Biochemist: The target is a DUF5615 domain-containing protein from Hymenobacter: MMKALCDVHLSMRLVKFLAANGVEALHANSLPHKSESTDAELSAYADQHNCVVFTKDEDFRTSYLLRRVPRKLIHIRVTNGLRDNDLVALIGRHLAELKQLDSCESFYLEINAEQLTVIMAS

The starting binder is a nanobody: QVQLQESGGGLVQAGGSLRLSCAGSGRLSNFYSLAWFRQAPGKEREFVSSIKTSFPFLVYRDSVKGRFTIARDNAANAVYLQMNSLKPEDTAVYYCAAREEGSDYYYWGQGTQVTVSS

In silico complex, binder last:
Amino acid sequence: MMKALCDVHLSMRLVKFLAANGVEALHANSLPHKSESTDAELSAYADQHNCVVFTKDEDFRTSYLLRRVPRKLIHIRVTNGLRDNDLVALIGRHLAELKQLDSCESFYLEINAEQLTVIMAS
Amino acid sequence: QVQLQESGGGLVQAGGSLRLSCAGSGRLSNFYSLAWFRQAPGKEREFVSSIKTSFPFLVYRDSVKGRFTIARDNAANAVYLQMNSLKPEDTAVYYCAAREEGSDYYYWGQGTQVTVSS
Repeated sequence: MMKALCDVHLSMRLVKFLAANGVEALHANSLPHKSESTDAELSAYADQHNCVVFTKDEDFRTSYLLRRVPRKLIHIRVTNGLRDNDLVALIGRHLAELKQLDSCESFYLEINAEQLTVIMAS
Repeated sequence: QVQLQESGGGLVQAGGSLRLSCAGSGRLSNFYSLAWFRQAPGKEREFVSSIKTSFPFLVYRDSVKGRFTIARDNAANAVYLQMNSLKPEDTAVYYCAAREEGSDYYYWGQGTQVTVSS
């Protein structure tokens, strides 16, 4: 079963959507430091529990590209806000593909205004 | 049934670029996903990159991301692989492939040779 850890900047609407669709989803508020969890704490938790991290934070992208930490990362990278409904709809449209990606040892998915781009290691 | 044909391969020096093209005898947009695979002598065929036809959902093998770009052109009924910063390790026969939703890649081209010299 795919596990997801959503950064504090992502809405509970996304978390509830994932949970309703067979994903074990957590919000960062579920962690010991809650909304004050550091990127390193989120990444360590995710890699320890084999979670896919969902984030808007560019620092996660940099960490993945340099060190593959966290091992499984979905980075929402939009300059003109992708609204919660639109993000949830986009993730839902491709959820089957995301679940297949979860079988990889690591991957990076970037969502921007015009496309989804995956880098995967096998 | 649908036939795929690659072109654009050849010999290039390391650091160079090539653009591969794949044309179809039928409409490529009717497939779920289009992909490039490659096979070096004595090795298993390996995935390189893919693109969904209904939405620009792009997938890259880690070793080619940042150097290779997959793109579609519906008007030309083609899919392309732009290969930059080529390395000797990229030497292989490159195959265009297509799949329907819910299945593995079933439609394959004959392949085009890419040779990268040091």

Where do they meet?

Structural biologist: Numbering sequentially along each chain, the nanobody's CDR2 and the framework after it pair backbone to backbone with a target strand at L116, V118 and M120. CDR2 also rests against a target helix carrying L90, R93, H94 and E97. All structures and outcomes here are computed, with nothing measured in a lab. Each design is compared with the template, the best one so far.

Biochemist: The binder's S54, in CDR2, makes a backbone hydrogen bond to the target's R93. Would S54D loosen the grip?

Structural biologist: No, the predicted grip tightens, and this becomes the template. D54 keeps that bond, and its negative charge probably suits the positive arginine.

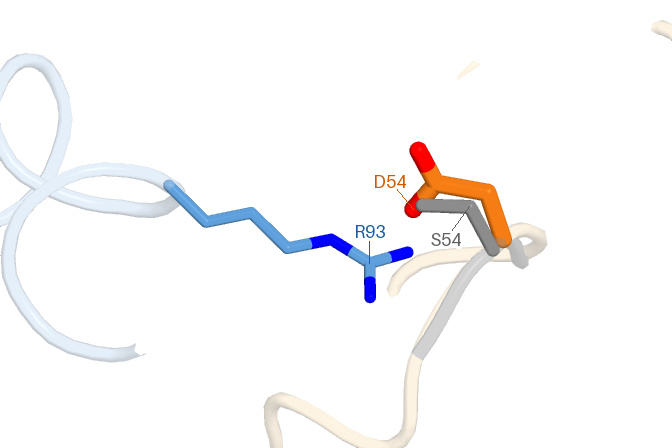
S54D beside the target's R93, with the old side chain gray, the new one orange and target residues blue. Dashes in these pictures mark polar contacts in a single prediction; the text follows the consensus of the predictions, so the two can differ.

Biochemist: In CDR1, Y32 hydrogen-bonds to the target's E97. In CDR2, F57 lies against H94, E97, L116 and V118, and L58 pairs with the strand. Do Y32R, F57N and L58W together reduce affinity?

Structural biologist: Yes, predicted affinity falls sharply, and no reliable binding arrangement emerges. Losing the ring between helix and strand could be costly, but this design cannot separate the three replacements.

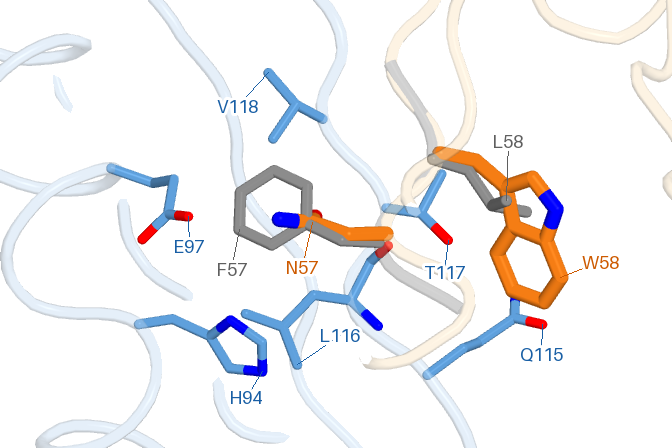
L58W and F57N laid onto the template's pose, near the target's H94, E97 and Q115 to V118.

Biochemist: Should I expect a boost from D54Y, replacing the aspartate bonded to the target's R93?

Structural biologist: No, expect a steep decline. Y54 leans on the target's H94 and hydrogen-bonds to it, but the bond to R93 is gone. The bulky ring may not fit where the short side chain sits.

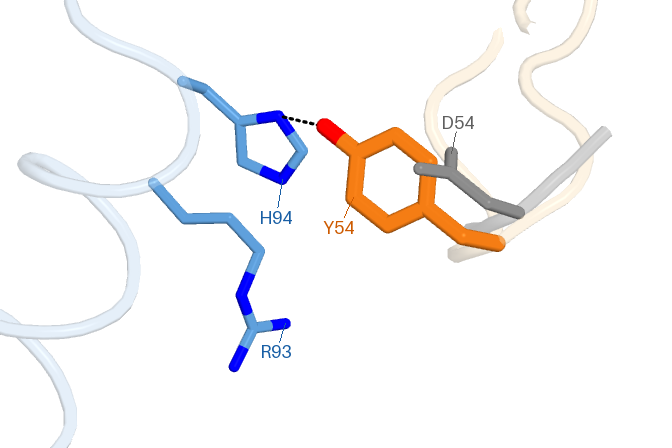
D54Y with the target's R93 and H94.

Biochemist: Can I order F57D without worrying about binding? That phenylalanine touches both the target's helix and its strand.

Structural biologist: No, binding likely drops a long way, and the nanobody finds no convincing placement. Aspartate would put a charge against the target's greasy L116 and V118, close to the like-charged E97.

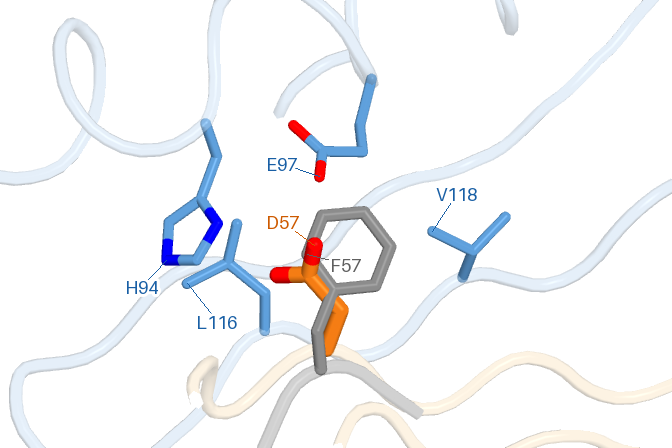
F57D laid onto the template's pose, among the target's H94, E97, L116 and V118.

Biochemist: F57M offers those same four target residues a flexible, hydrophobic side chain. Would it lose grip?

Structural biologist: Yes, the modelled grip loosens greatly. M57 touches E97 and L116 but misses H94 and V118, and the binder's D54 loses its bond to R93. Hydrophobicity alone seems insufficient without the ring's breadth.

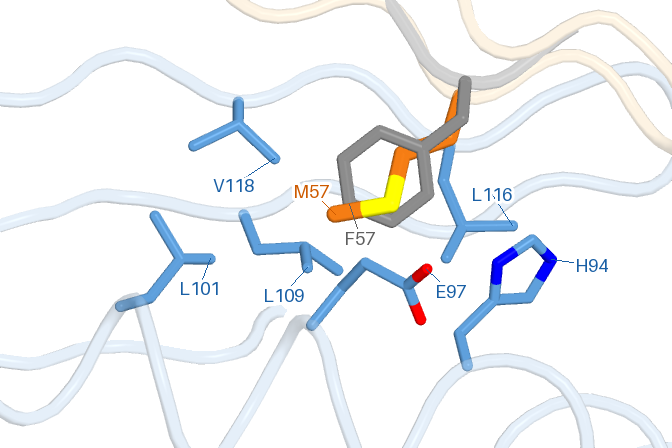
F57M with the target's H94, E97, L116 and V118.

Biochemist: D54N removes the charge from the residue bonded to the target's R93. Does it reduce affinity?

Structural biologist: No, predicted affinity is about steady, so the template keeps D54. N54 only grazes R93, and the binder's F55 loses touch with Q115. Asparagine is close to aspartate in size, which suggests that fit matters more here than charge.

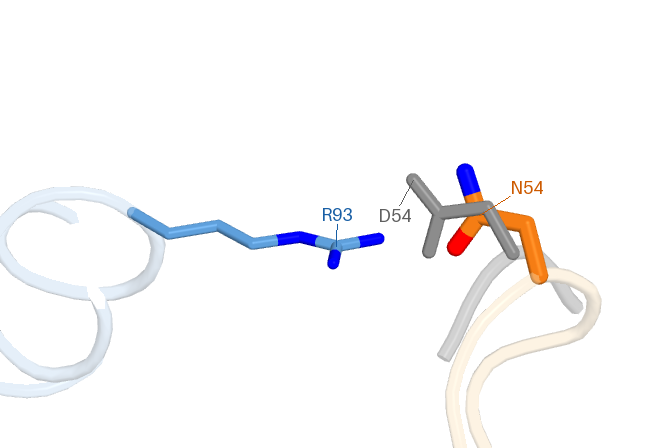
D54N beside the target's R93.

Biochemist: Y32 bonds to the target's E97, F55 in CDR2 rests on L90, R93, H94, Q115 and L116, and the binder's E100 in CDR3 has no lasting contact. Should I expect Y32F, F55Y and E100D together to boost binding?

Structural biologist: Yes, a boost is likely, and all three enter the template. F32 rests against E97 without the hydrogen bond, Y55 keeps its predecessor's contacts except Q115, and D100 still has no stable partner. The contacts don't explain the gain, and no single replacement can take the credit.

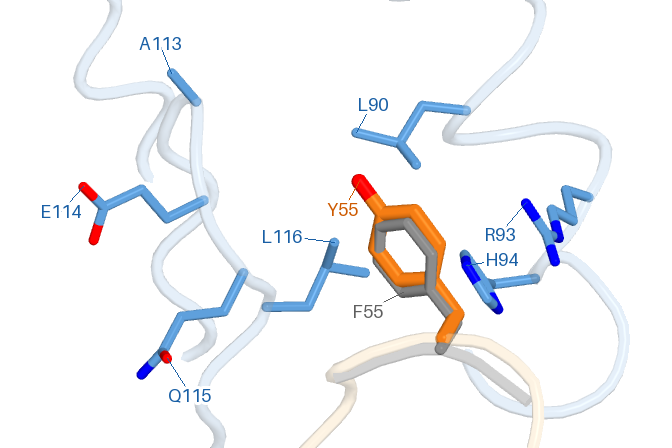
F55Y with the target's L90, R93, H94, Q115 and L116.

Biochemist: P56, in CDR2, touches the target's Q115 and shares a backbone hydrogen bond with L116. Is P56F safe to order?

Structural biologist: No, predicted binding drops heavily, with no dependable pose. Proline restricts the backbone and may shape the loop where strand pairing begins. Phenylalanine would release that restraint while adding bulk.

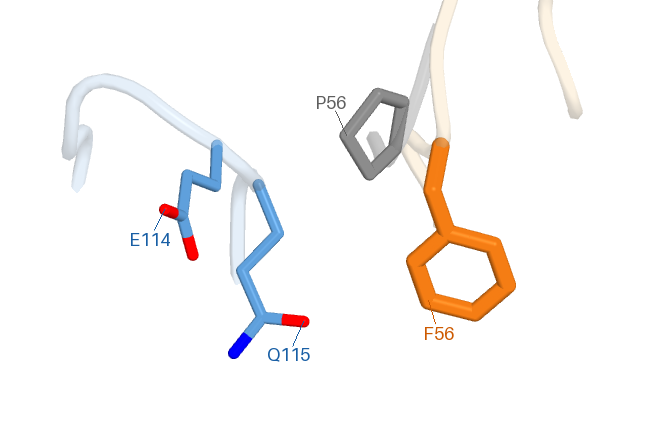
P56F near the target's E114 and Q115.

Biochemist: V59, further along CDR2, sits against the target's V118 and M120. Would V59I weaken the hold?

Structural biologist: No, the computed hold stays about the same, and the template keeps valine. I59 touches the same two residues. Both side chains are branched, hydrophobic and comfortable in strands, so the extra carbon apparently matters little.

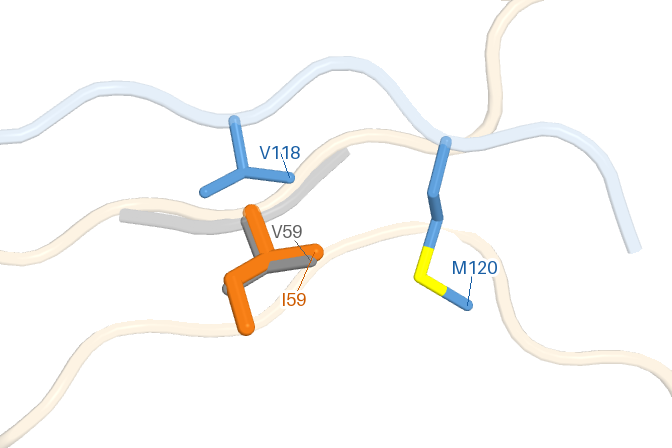
V59I against the target's V118 and M120.

Biochemist: Does F57N by itself reduce affinity? It replaces the ring lying on the target's H94, E97, L116 and V118.

Structural biologist: Yes, affinity is predicted to plunge, and no trustworthy complex forms. Even uncharged, a small polar side chain seems unable to cover this patch. It could alone account for the loss with Y32R and L58W, whose own effects remain unknown.

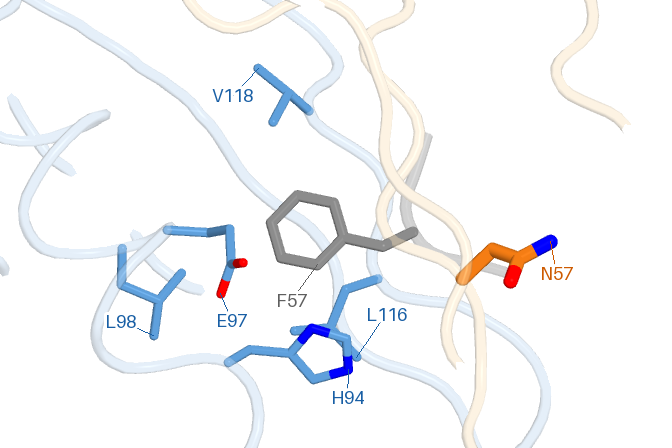
F57N among the target's H94, E97, L116 and V118.

Biochemist: In CDR2, K52 hydrogen-bonds to the target's H94 and forms a salt bridge with E97. D54 in this template has a salt bridge to R93 as well as its backbone bond, and V59 touches V118 and M120. Should K52N, D54Q and V59W together boost binding?

Structural biologist: No, expect a large decline. N52 hardly reaches H94, Q54 has no lasting partner, and W59 meets L101, V118 and A121. The nanobody shifts: its F32 gains R93 and H94 and its S33 bonds to E97, but its F47 leaves M120 and its Y55 leaves L90 and L116. Both lost salt bridges and tryptophan's bulk are plausible causes.

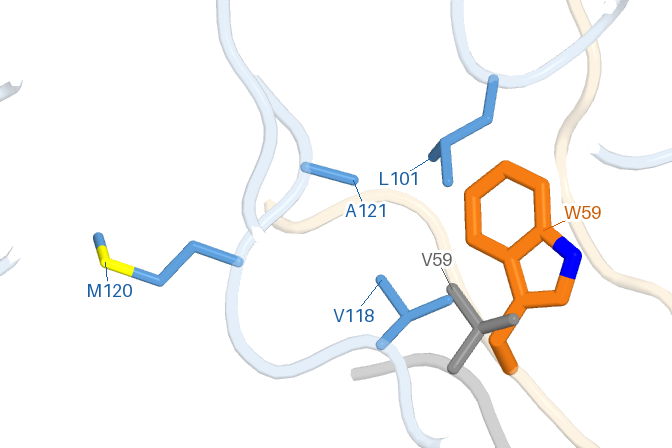
V59W with the target's L101, V118, M120 and A121.

Biochemist: Can I order F57L without losing binding? Leucine would take the ring's place between the target's helix and strand.

Structural biologist: No, binding likely falls substantially. L57 keeps H94, E97 and L116, and the binder's R61 gains a hydrogen bond to the target's S122. Like methionine, though, leucine misses V118, so spanning the whole patch appears to matter.

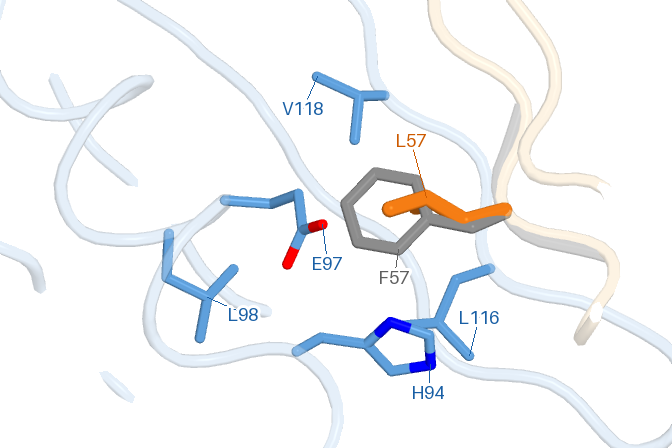
F57L among the target's H94, E97, L116 and V118.

Biochemist: F32 touches the target's E97, D54 holds R93, and P56 meets Q115 and L116. With F32Y, D54K and P56N, would the nanobody lose grip?

Structural biologist: Yes, the predicted grip is far looser, and its position becomes uncertain. Lysine could repel R93, and asparagine lacks proline's rigidity. Tyrosine at 32 is tolerated in earlier templates, so I suspect the other two, though none is isolated.

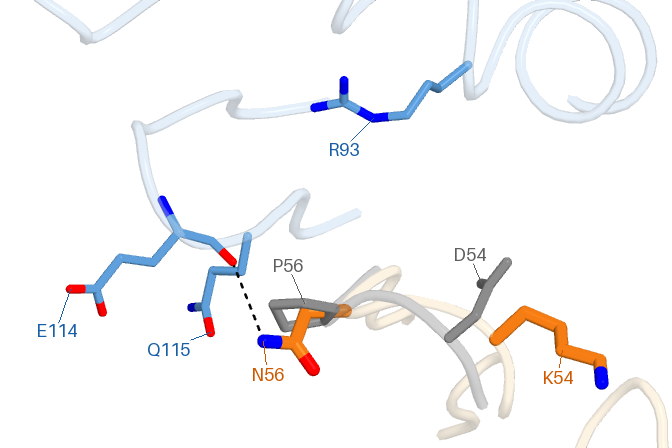
P56N and D54K near the target's R93, E114 and Q115.

Biochemist: L58 now touches the target's Q115, while its backbone bonds to L116 and V118. Does L58D reduce affinity?

Structural biologist: Yes, computed affinity decreases drastically, leaving no credible pose. Although those bonds belong to the backbone, aspartate is a poor strand former and costly to shield from water, so it may undermine the pairing.

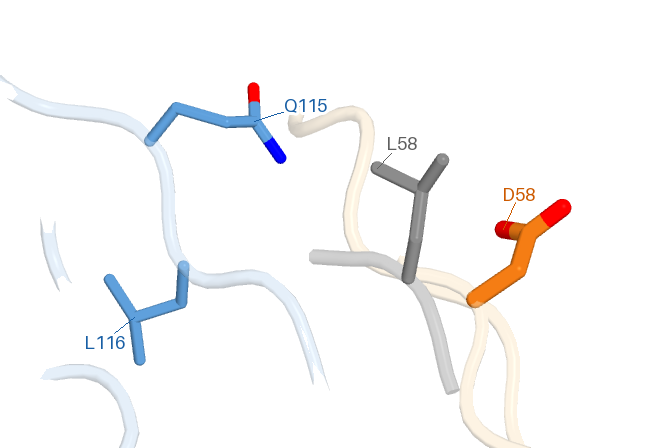
L58D beside the target's Q115 and L116.

Biochemist: Should I expect D54Q alone to help, in place of the aspartate's hydrogen bond and salt bridge to the target's R93?

Structural biologist: No, expect much weaker binding. Q54 makes no stable contact. Glutamine is just one carbon longer than the asparagine tolerated in an earlier template, which again points to a need for a short side chain.

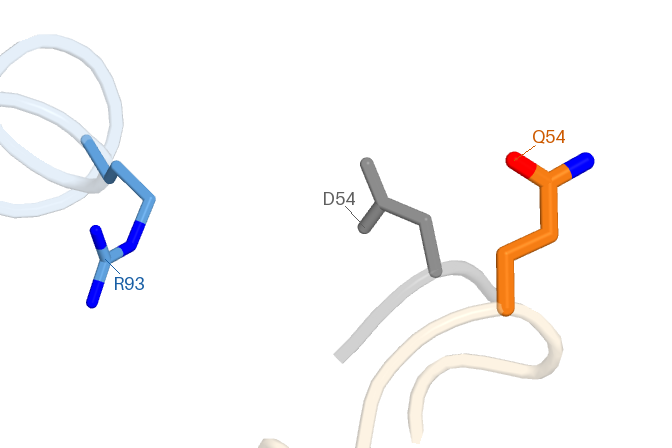
D54Q beside the target's R93.

Biochemist: Can I order L58F without worry? The leucine lies against the target's Q115 and pairs with L116 and V118.

Structural biologist: Yes, binding should improve, and this becomes the template. F58 has the same partners, so the contacts alone don't explain the gain. Phenylalanine suits strands, and its flat ring may cover Q115 better.

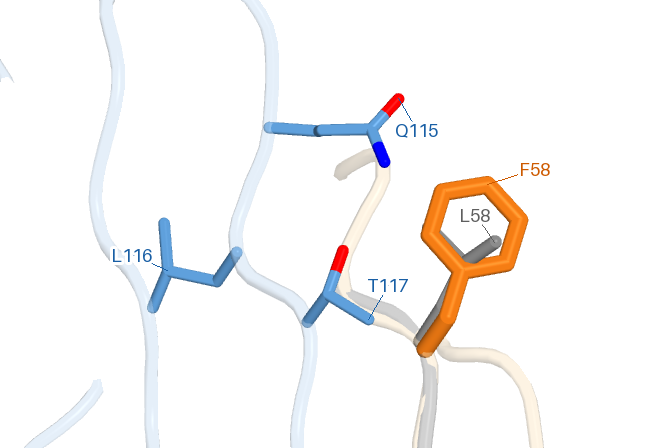
L58F with the target's Q115, L116 and T117.

Biochemist: Y55 nestles against the target's L90, R93, H94 and L116. Would Y55L loosen the grip?

Structural biologist: Yes, the modelled grip loosens severely, with no reliable placement. Phenylalanine and tyrosine both serve here, so a broad aromatic face against the arginine, histidine and leucines is probably what counts.

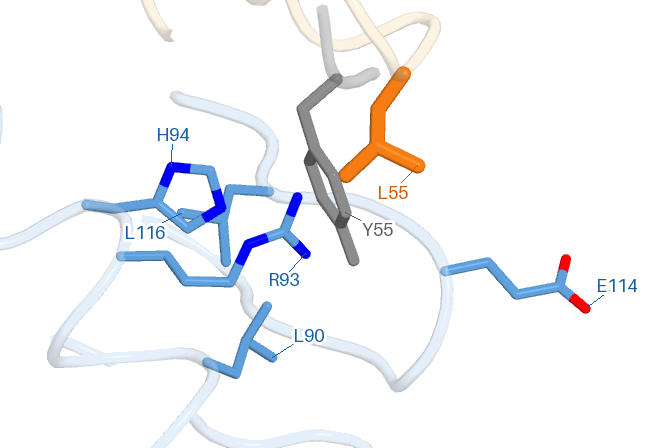
Y55L with the target's L90, R93, H94 and L116.

Biochemist: Which design is best overall?

Structural biologist: The one carrying Y32F, S54D, F55Y, L58F and E100D. It is predicted to bind far better than the start, with a confidently modelled interface.

Its sequence is: QVQLQESGGGLVQAGGSLRLSCAGSGRLSNFFSLAWFRQAPGKEREFVSSIKTDYPFFVYRDSVKGRFTIARDNAANAVYLQMNSLKPEDTAVYYCAARDEGSDYYYWGQGTQVTVSS

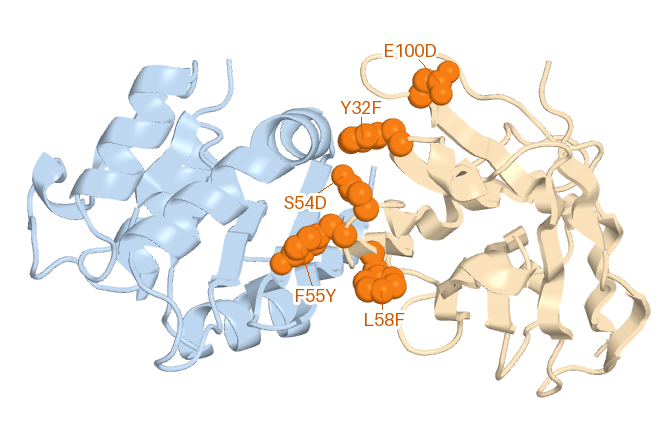
The final complex, with the target pale blue, the binder pale orange and side chains that differ from the start as orange spheres.

Biochemist: So what does this target want from a binder?

Structural biologist: The predictions favor a CDR2 that extends the target's sheet while laying aromatic rings against its helix. The binder's P56, F58, Y60 and D62 supply the backbone pairing. Position 57 prefers phenylalanine, reaching from the target's H94 to V118, and 55 takes tyrosine or phenylalanine. Proline is favored at 56, phenylalanine over leucine at 58, and valine or isoleucine at 59. Position 54 wants a short polar residue beside the target's R93, with aspartate ahead of serine and asparagine about level with aspartate.

The best design also keeps salt bridges from its K52 to the target's E97 and from its D62 to R68, plus framework contacts from F47 to M120 and K65 to I119, though none is examined alone. The predictions argue against long or bulky residues at 54, leucine at 55, phenylalanine at 56, polar or aliphatic replacements at 57, and aspartate at 58.